User: What is the target, and what is its site like?

Reply: It is a Defective in cullin neddylation protein from green plants, possibly just one domain. The site is mostly helical, mixing hydrophobic and polar side chains.

User: The binder is a nanobody, and each chain is numbered sequentially.

Target: MRTSLGQKVLLLAWKMEAQRMGFFSREEFSRGLRALGATTLDKLKKALPKLEEEVDSNPAAFSSFFTFAFKFCLTEPRQKIIDIETAAQMLAIAMPPSEPHLAPFTSFLQAQQEYKAVNLDQWTSFQRFAEEVRPDCSNFDESQAWPLLLDNYVEHIKKHQQETL

Starting binder: QVQLQESGGGLVQAGGSLRLSCAASGSLADLFNMGWYRQAPGKQRELLASINMVGLTTYADSVKDRFTISRDNAKNTVYLQINSLKPEDTAVYYCNSDTNEFYEDGEEYWGQGTQVTVSS

Structure prediction before any mutation:
């Protein structure tokens, strides 16, 4: 499964960047891998099951990893946003495949025409949304300060539920 | 060192499809970035599609709806599916690899290219 391999590579990148404090550029990551050598990368690959357990069992570790995934997509100086297609692809890599909101939200992102890009606040808000909001969105609280993107997603989901009844 | 070998080109009628292959060899070949380019006679080489080490893909606007890049890491092979071909797609298609992330010298590598010719 290509998504599973992409997640594994991203986990390795996240862990190497965390160990090299203060570096978040793609170029610094490339130098770090080269400086560690193929043998070191092989050792990190062998440690992969432990990294997967860490992000699966530790919310702070997952939040750090999920934020890293957004920053990994930033390729230009002063870039603060990623386009919808890149965001949808990276969500599929970074989120657990068992997350009930993953497929519906990425489908919504790719079908809608209002937003051209995602910023970090929208990105991290989706993480919180996925943790707090039921798959049918029945407990979504419109009075909370959610980004409008997520309000629109919830409206989309509720409309589809009405149509299936 | 990374070695790239393209295949799958040929003559095809307009509206047809081809699947181009780029076999990559070398240490850590499954972890480097890959791209497909083309160059028609008298024209500049243009980037068509790329796939990075985590599987993120990008496409030139001109081919976004017709071309698909994919990666088979078990075979260390990157594919370009080219559909709904037009005479304007006639070109030599090149595979490219950026190995800066995994090799000491951090170089780009190119295949020798594969000819795609689309007849009307």
């Amino acid at each position: 499964m290509r998504t599973s391999l992409g997640q594994k590579v991203l986990l390795l990148a996240w862990k190497m960047e965390a160990q090299r404090m203060g570096f978040f550029s793609r170029e610094e990551f490339s130098r770090g891998l080269r400086a560690l050598g193929a043998t070191t990368l092989d050792k990190l690959k062998k440690a992969l099951p432990k990294l997967e357990e860490e992000v699966d069992s530790n919310p702070a570790a997952f939040s750090s990893f999920f934020t890293f995934a957004f920053k990994f997509c930033l390729t230009e100086p002063r870039q603060k946003i990623i386009d919808i297609e890149t965001a949808a692809q990276m969500l599929a890599i970074a989120m657990p495949p068992s997350e009930p909101h993953l497929a519906p939200f990425t489908s919504f992102l790719q079908a809608q025409q209002e937003y051209k890009a995602v910023n970090l606040d929208q990105w991290t808000s989706f993480q919180r949304f996925a943790e707090e909001v039921r798959p049918d969105c029945s407990n979504f609280d419109e009075s909370q300060a959610w980004p409008l993107l997520l309000d629109n997603y919830v409206e989309h989901i509720k409309k589809h539920q009405q149509e299936t009844l | 060192q990374v070695q790239l070998q393209e295949s799958g080109g040929g003559l095809v009628q307009a509206g047809g499809s081809l699947r181009l292959s780029c076999a990559a060899s070398g240490s850590l070949a499954d972890l480097f970035n890959m791209g497909w380019y083309r160059q028609a006679p008298g024209k500049q080489r243009e980037l068509l599609a790329s796939i990075n080490m985590v599987g993120l893909t990008t496409y030139a606007d001109s081919v976004k709806d017709r071309f698909t890049i994919s990666r088979d890491n078990a075979k260390n092979t990157v594919y370009l599916q080219i559909n709904s071909l037009k005479p304007e797609d006639t070109a030599v298609y090149y595979c490219n690899s950026d190995t800066n992330e995994f090799y000491e010298d951090g170089e780009e590598y190119w295949g020798q290219g594969t000819q795609v010719t689309v007849s009307s």

How are its mutants judged?

Reply: Each is compared with the incumbent, the best design so far. All structures and outcomes are computed, not measured.

User: With methionine 34 to threonine, methionine 53 to isoleucine, leucine 56 to isoleucine and glutamate 101 to methionine, does the binder become less sticky?

Reply: No, it is predicted to be stickier, and becomes the incumbent. The pose shifts. Ile56 adds target Thr86 to its contacts with Gln89, Met90 and Ile93, while Ile53 keeps Val9 but loses Phe29. Met101 settles against target Phe72, plausibly suiting that ring better than a charged glutamate would.

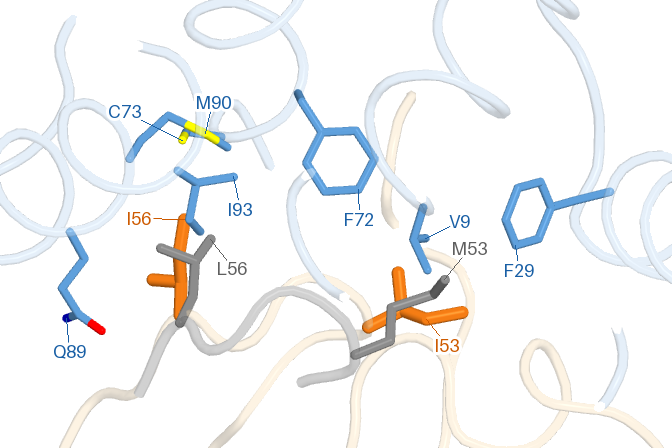
Leucine 56 and methionine 53 to isoleucine near target Val9, Phe29, Met90 and Ile93, with old side chains gray, new ones orange and target residues blue. Here and below, any dashes link polar atoms that lie close in one sampled model; some don't hold up in repeat predictions, and the text doesn't count them.

User: Briefly: glycine 55 to glutamine, asparagine 100 to glutamine, tyrosine 109 to aspartate, and binding?

Reply: Predicted binding is greatly impaired, with no reliable pose. These positions had little or no target contact, so the contacts don't explain it.

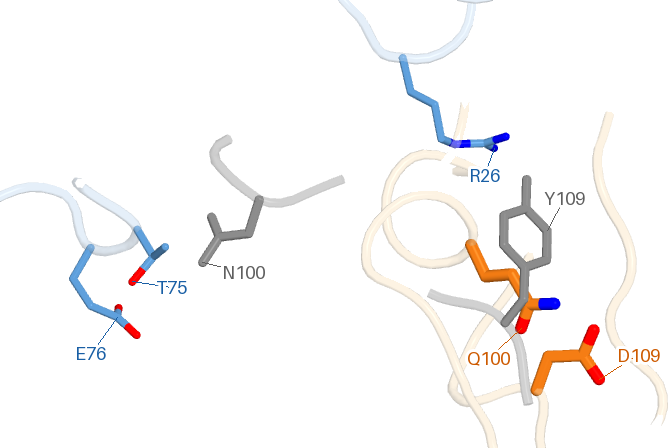
Asparagine 100 to glutamine and tyrosine 109 to aspartate, overlaid on the earlier pose, with target Arg26 and Thr75.

User: How does phenylalanine 32 to tyrosine, valine 54 to leucine, glycine 55 to phenylalanine and threonine 57 to serine fare?

Reply: Far worse, by prediction, and its placement is uncertain. Val54 had nestled among target Gly6, Val9, Leu10, Phe72 and Ile93, where extra bulk may not fit.

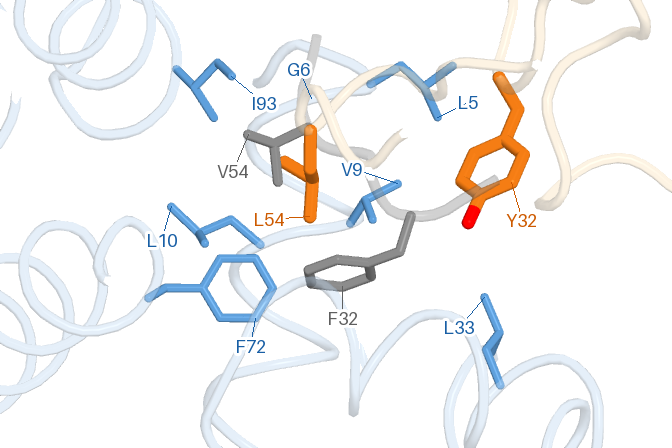
Valine 54 to leucine and phenylalanine 32 to tyrosine, with target Val9, Leu10 and Phe72.

User: Leucine 28 to threonine, valine 54 to leucine, tyrosine 103 to glycine and aspartate 105 to glutamate: stronger or weaker?

Reply: Much weaker in the model, without a dependable pose. Besides enlarging residue 54, it removes the ring that lay against target Thr75, Glu76 and Pro77.

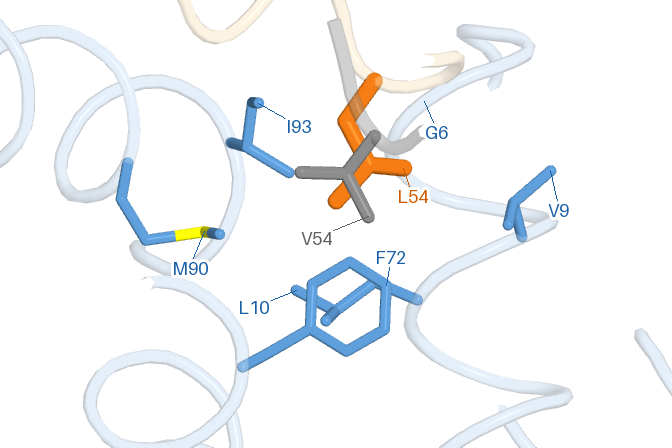
Valine 54 to leucine, with target Gly6, Val9 and Ile93.

User: Does stickiness drop with isoleucine 53 to valine, valine 54 to leucine, glutamate 104 to arginine and glutamate 107 to histidine?

Reply: Yes, a steep drop is predicted, and no clear pose emerges. Neither glutamate had a steady contact, so suspicion falls on residues 53 and 54, which both touched target Val9.

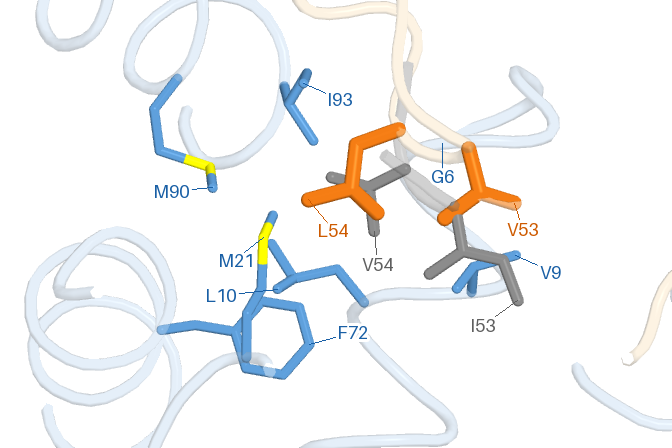
Valine 54 to leucine and isoleucine 53 to valine, with target Val9 and Leu10.

User: What do phenylalanine 32 to serine, asparagine 52 to leucine, aspartate 105 to glycine and glutamate 107 to leucine do to binding?

Reply: They impair predicted binding. The pose moves, and none of the new residues holds a contact. Small, polar serine probably cannot replace Phe32's packing against target Phe29 and Phe72.

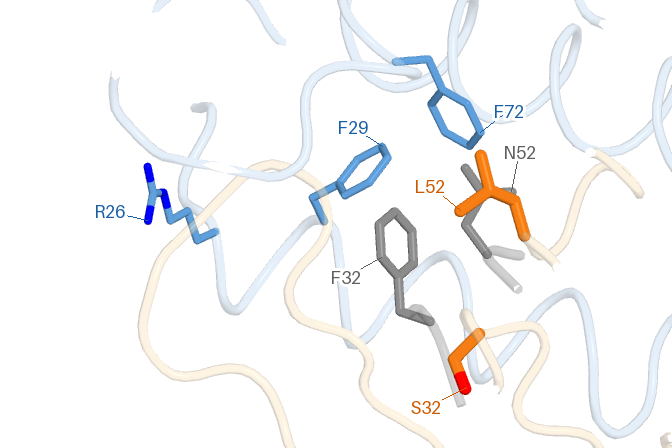
Phenylalanine 32 to serine and asparagine 52 to leucine, with target Phe29 and Phe72.

User: How does threonine 99 to valine, asparagine 100 to glycine, phenylalanine 102 to tryptophan and aspartate 105 to glutamate compare?

Reply: It is expected to fare worse. In a shifted pose, Trp102 spreads across target Ala13, Met16, Phe29, Phe68 and Phe72, but binder Met101 loses Phe72. Broader contact at one position doesn't guarantee a better design.

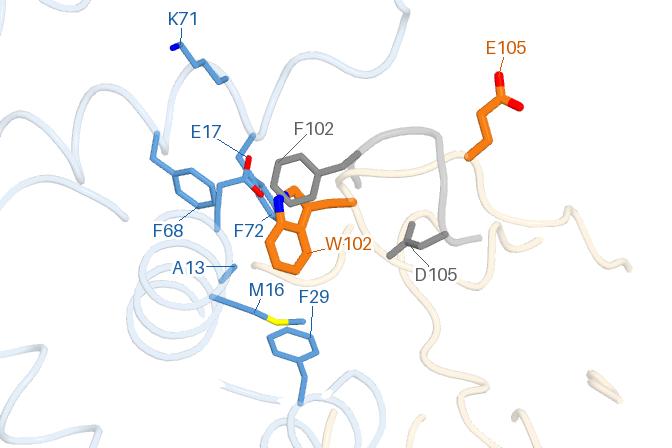
Phenylalanine 102 to tryptophan and aspartate 105 to glutamate, with target Met16, Phe29 and Phe72.

User: Stronger or weaker with serine 27 to lysine, leucine 28 to tyrosine, phenylalanine 102 to proline and tyrosine 103 to phenylalanine?

Reply: Neither; predicted binding is about equal, so the incumbent stays. The binder repositions, putting Tyr28 against target Arg26 and Glu27, Pro102 against Phe72, and Phe103 against Glu17, Phe68, Lys71 and Phe72. These gains may offset the lost packing of binder Phe102 and Met101.

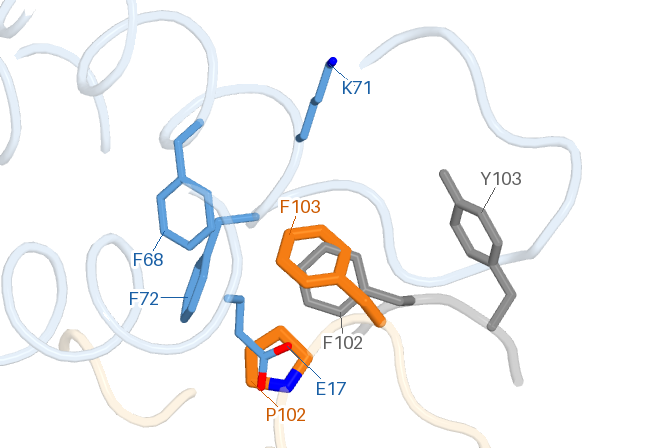
Tyrosine 103 to phenylalanine and phenylalanine 102 to proline near target Phe68 and Phe72, with the old binder overlaid on the new pose.

User: Is the binder less sticky with leucine 28 to glutamate, valine 54 to arginine and glycine 55 to lysine?

Reply: Yes, far less by prediction, with no trustworthy pose. A long, charged arginine likely suits Val54's hydrophobic pocket poorly.

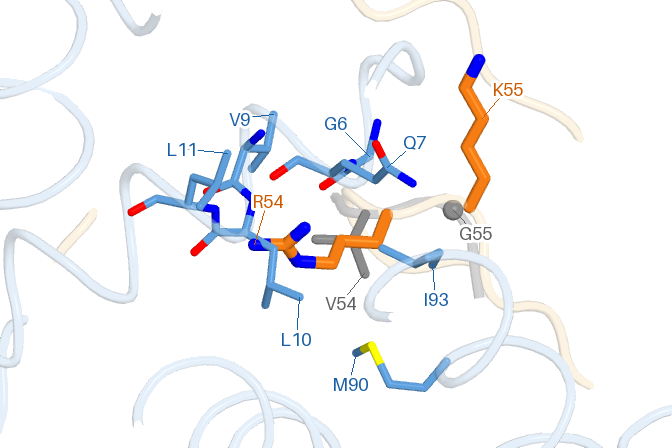
Valine 54 to arginine and glycine 55 to lysine, overlaid on the earlier pose, with target Val9, Leu10 and Ile93.

User: Briefly: serine 27 to threonine, isoleucine 56 to valine, threonine 57 to aspartate, tyrosine 103 to phenylalanine, and binding?

Reply: Modelled binding is badly impaired, and the pose is unresolved. Valine may fill less of Ile56's space, and aspartate adds charge where Thr57 hydrogen-bonded to target Gln89.

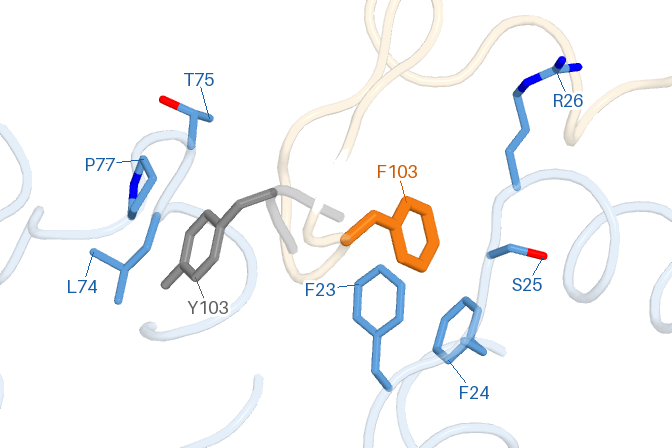
Tyrosine 103 to phenylalanine, overlaid on the earlier pose, with target Thr75 and Pro77.

User: How does isoleucine 56 to asparagine, threonine 99 to arginine and phenylalanine 102 to valine fare?

Reply: Far worse in the prediction, which cannot place it confidently. Polar asparagine may be mismatched with target Met90 and Ile93, and Arg99 could repel target Arg26.

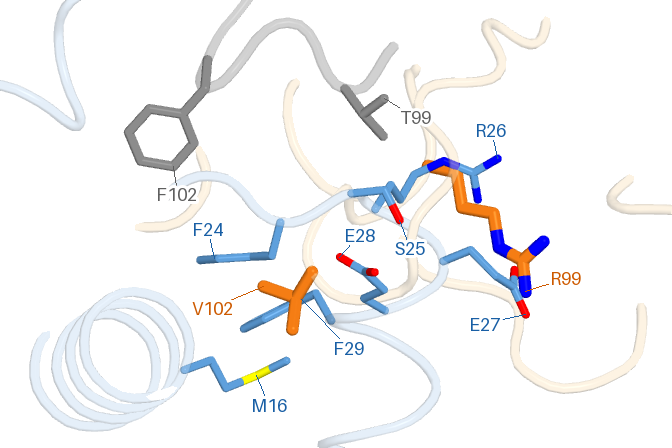
Phenylalanine 102 to valine and threonine 99 to arginine, overlaid on the earlier pose, with target Arg26 and Phe29.

User: Valine 54 to leucine, threonine 99 to valine, asparagine 100 to glycine and aspartate 105 to glutamate: stronger or weaker?

Reply: Much weaker, as computed, with no settled pose. The last three mutations still allowed a pose when combined with Trp102. That casts suspicion on Leu54 without isolating it.

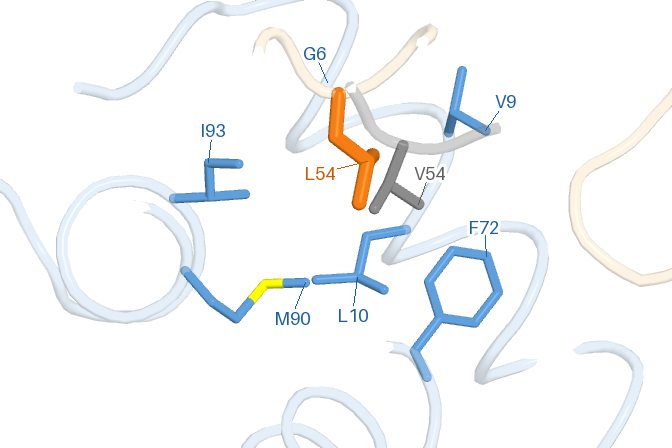
Valine 54 to leucine, with target Leu10, Phe72 and Ile93.

User: Do aspartate 30 to serine, leucine 31 to isoleucine, threonine 57 to isoleucine and phenylalanine 102 to tryptophan reduce stickiness?

Reply: No, predicted stickiness rises, making this mutant the incumbent. Residue 102 trades target Phe23 and Phe68 for Phe29 and Phe72, and binder Ile53 also reaches Phe72. Ile57 keeps the backbone hydrogen bond to target Gln89, so threonine's hydroxyl seems dispensable. Tryptophan's broad ring may help, though its earlier setback suggests context matters.

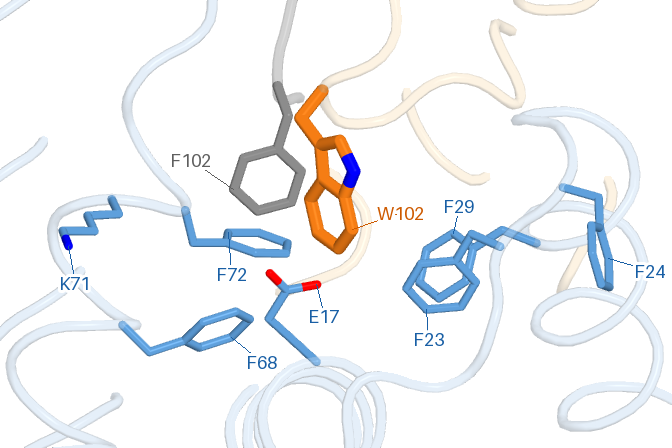
Phenylalanine 102 to tryptophan, with target Phe29, Phe68 and Phe72.

User: What do leucine 28 to threonine, phenylalanine 32 to leucine and threonine 58 to lysine do to binding?

Reply: They improve predicted binding and are carried forward. Thr28 only grazes target Arg34, Lys58 brushes Asp83 and Thr86, and Leu32 has no steady contact. The benefit may come from the changed pose: Met101 leaves target Phe72, but Trp102 gains Ala13 and Met16, and Tyr103 also meets Met16.

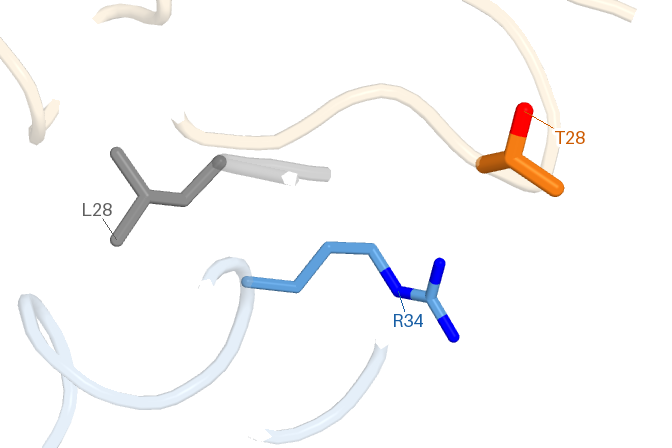
Leucine 28 to threonine near target Arg34, with the old binder overlaid on the new pose.

User: How does serine 30 to glycine, valine 54 to leucine, tryptophan 102 to glutamate and glycine 106 to threonine compare?

Reply: It is predicted to fare far worse. As the pose shifts, Gly30 loses target Leu33 and Arg34, and Leu54 gains Met90 but loses Gly6 and Ile93. Glu102 keeps none of tryptophan's packing or its hydrogen bond to target Glu17, which may repel it.

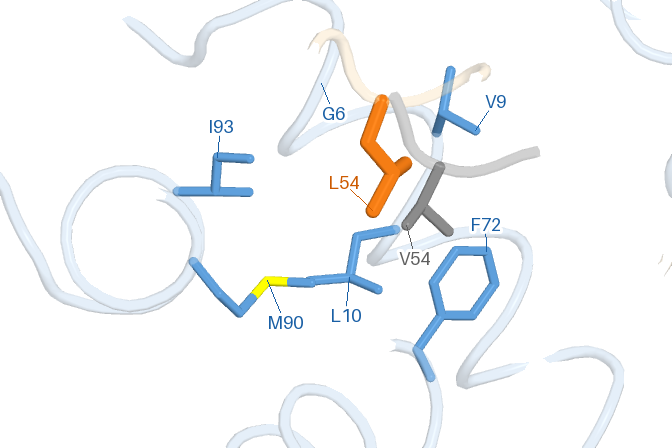
Valine 54 to leucine, with target Gly6, Met90 and Ile93.

User: Stronger or weaker with serine 30 to aspartate, methionine 101 to glycine, tryptophan 102 to phenylalanine and glycine 106 to serine?

Reply: Weaker, the model predicts. In an altered pose, Asp30 loses target Leu33, Gly101 loses Phe29, and Phe102 retains only Phe72. The smaller ring covers less surface and cannot hydrogen-bond to target Glu17.

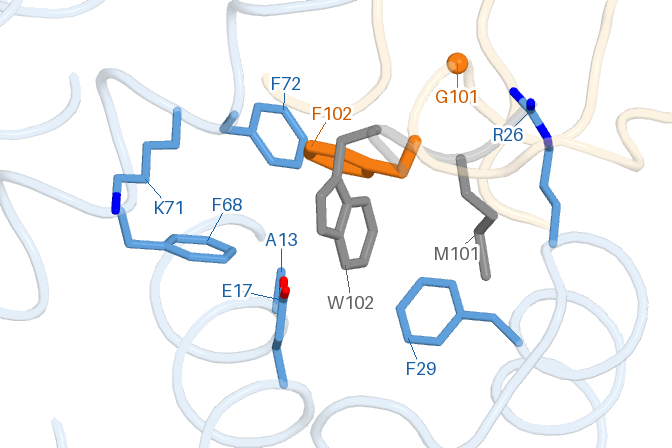
Tryptophan 102 to phenylalanine and methionine 101 to glycine, with target Glu17, Phe29 and Phe72.

User: Which design is best overall?

Reply: The mutant that introduced Thr28, Leu32 and Lys58, inheriting both earlier improvements. It has a confidently modelled interface and far better predicted binding than the start.

Its sequence: QVQLQESGGGLVQAGGSLRLSCAASGSTASILNTGWYRQAPGKQRELLASINIVGIIKYADSVKDRFTISRDNAKNTVYLQINSLKPEDTAVYYCNSDTNMWYEDGEEYWGQGTQVTVSS

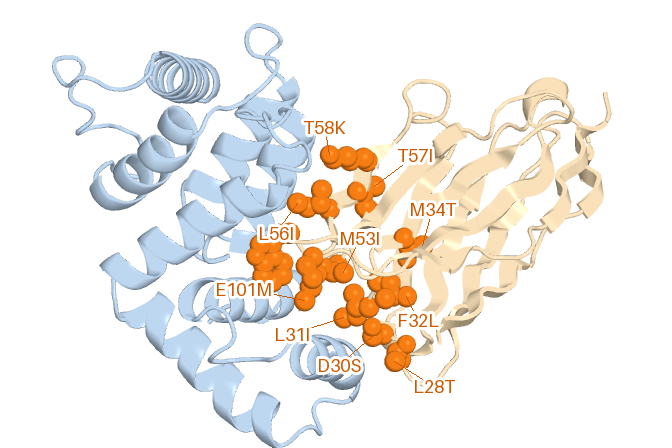
The final complex, with the target pale blue, the binder pale orange and side chains differing from the start as orange spheres.

User: What does this target want from a binder?

Reply: The predictions favor two hydrophobic anchors, though no mutation is tested alone. In the binder's CDR2 loop, compact Val54 sits among target Gly6, Val9, Leu10, Phe72 and Ile93, flanked by branched Ile53 and Ile56, while residue 57's backbone bonds to Gln89. In CDR3, a broad Trp102 covers target Ala13, Met16, Phe29, Phe68 and Phe72 and bonds to Glu17, supported by Met101 and Tyr103. Nearby, target Arg26 takes hydrogen bonds from binder Thr99 and forms a salt bridge with Glu104.

The predictions argue against larger residues at binder positions 54 and 55, smaller or polar ones at 56, and charge within either anchor.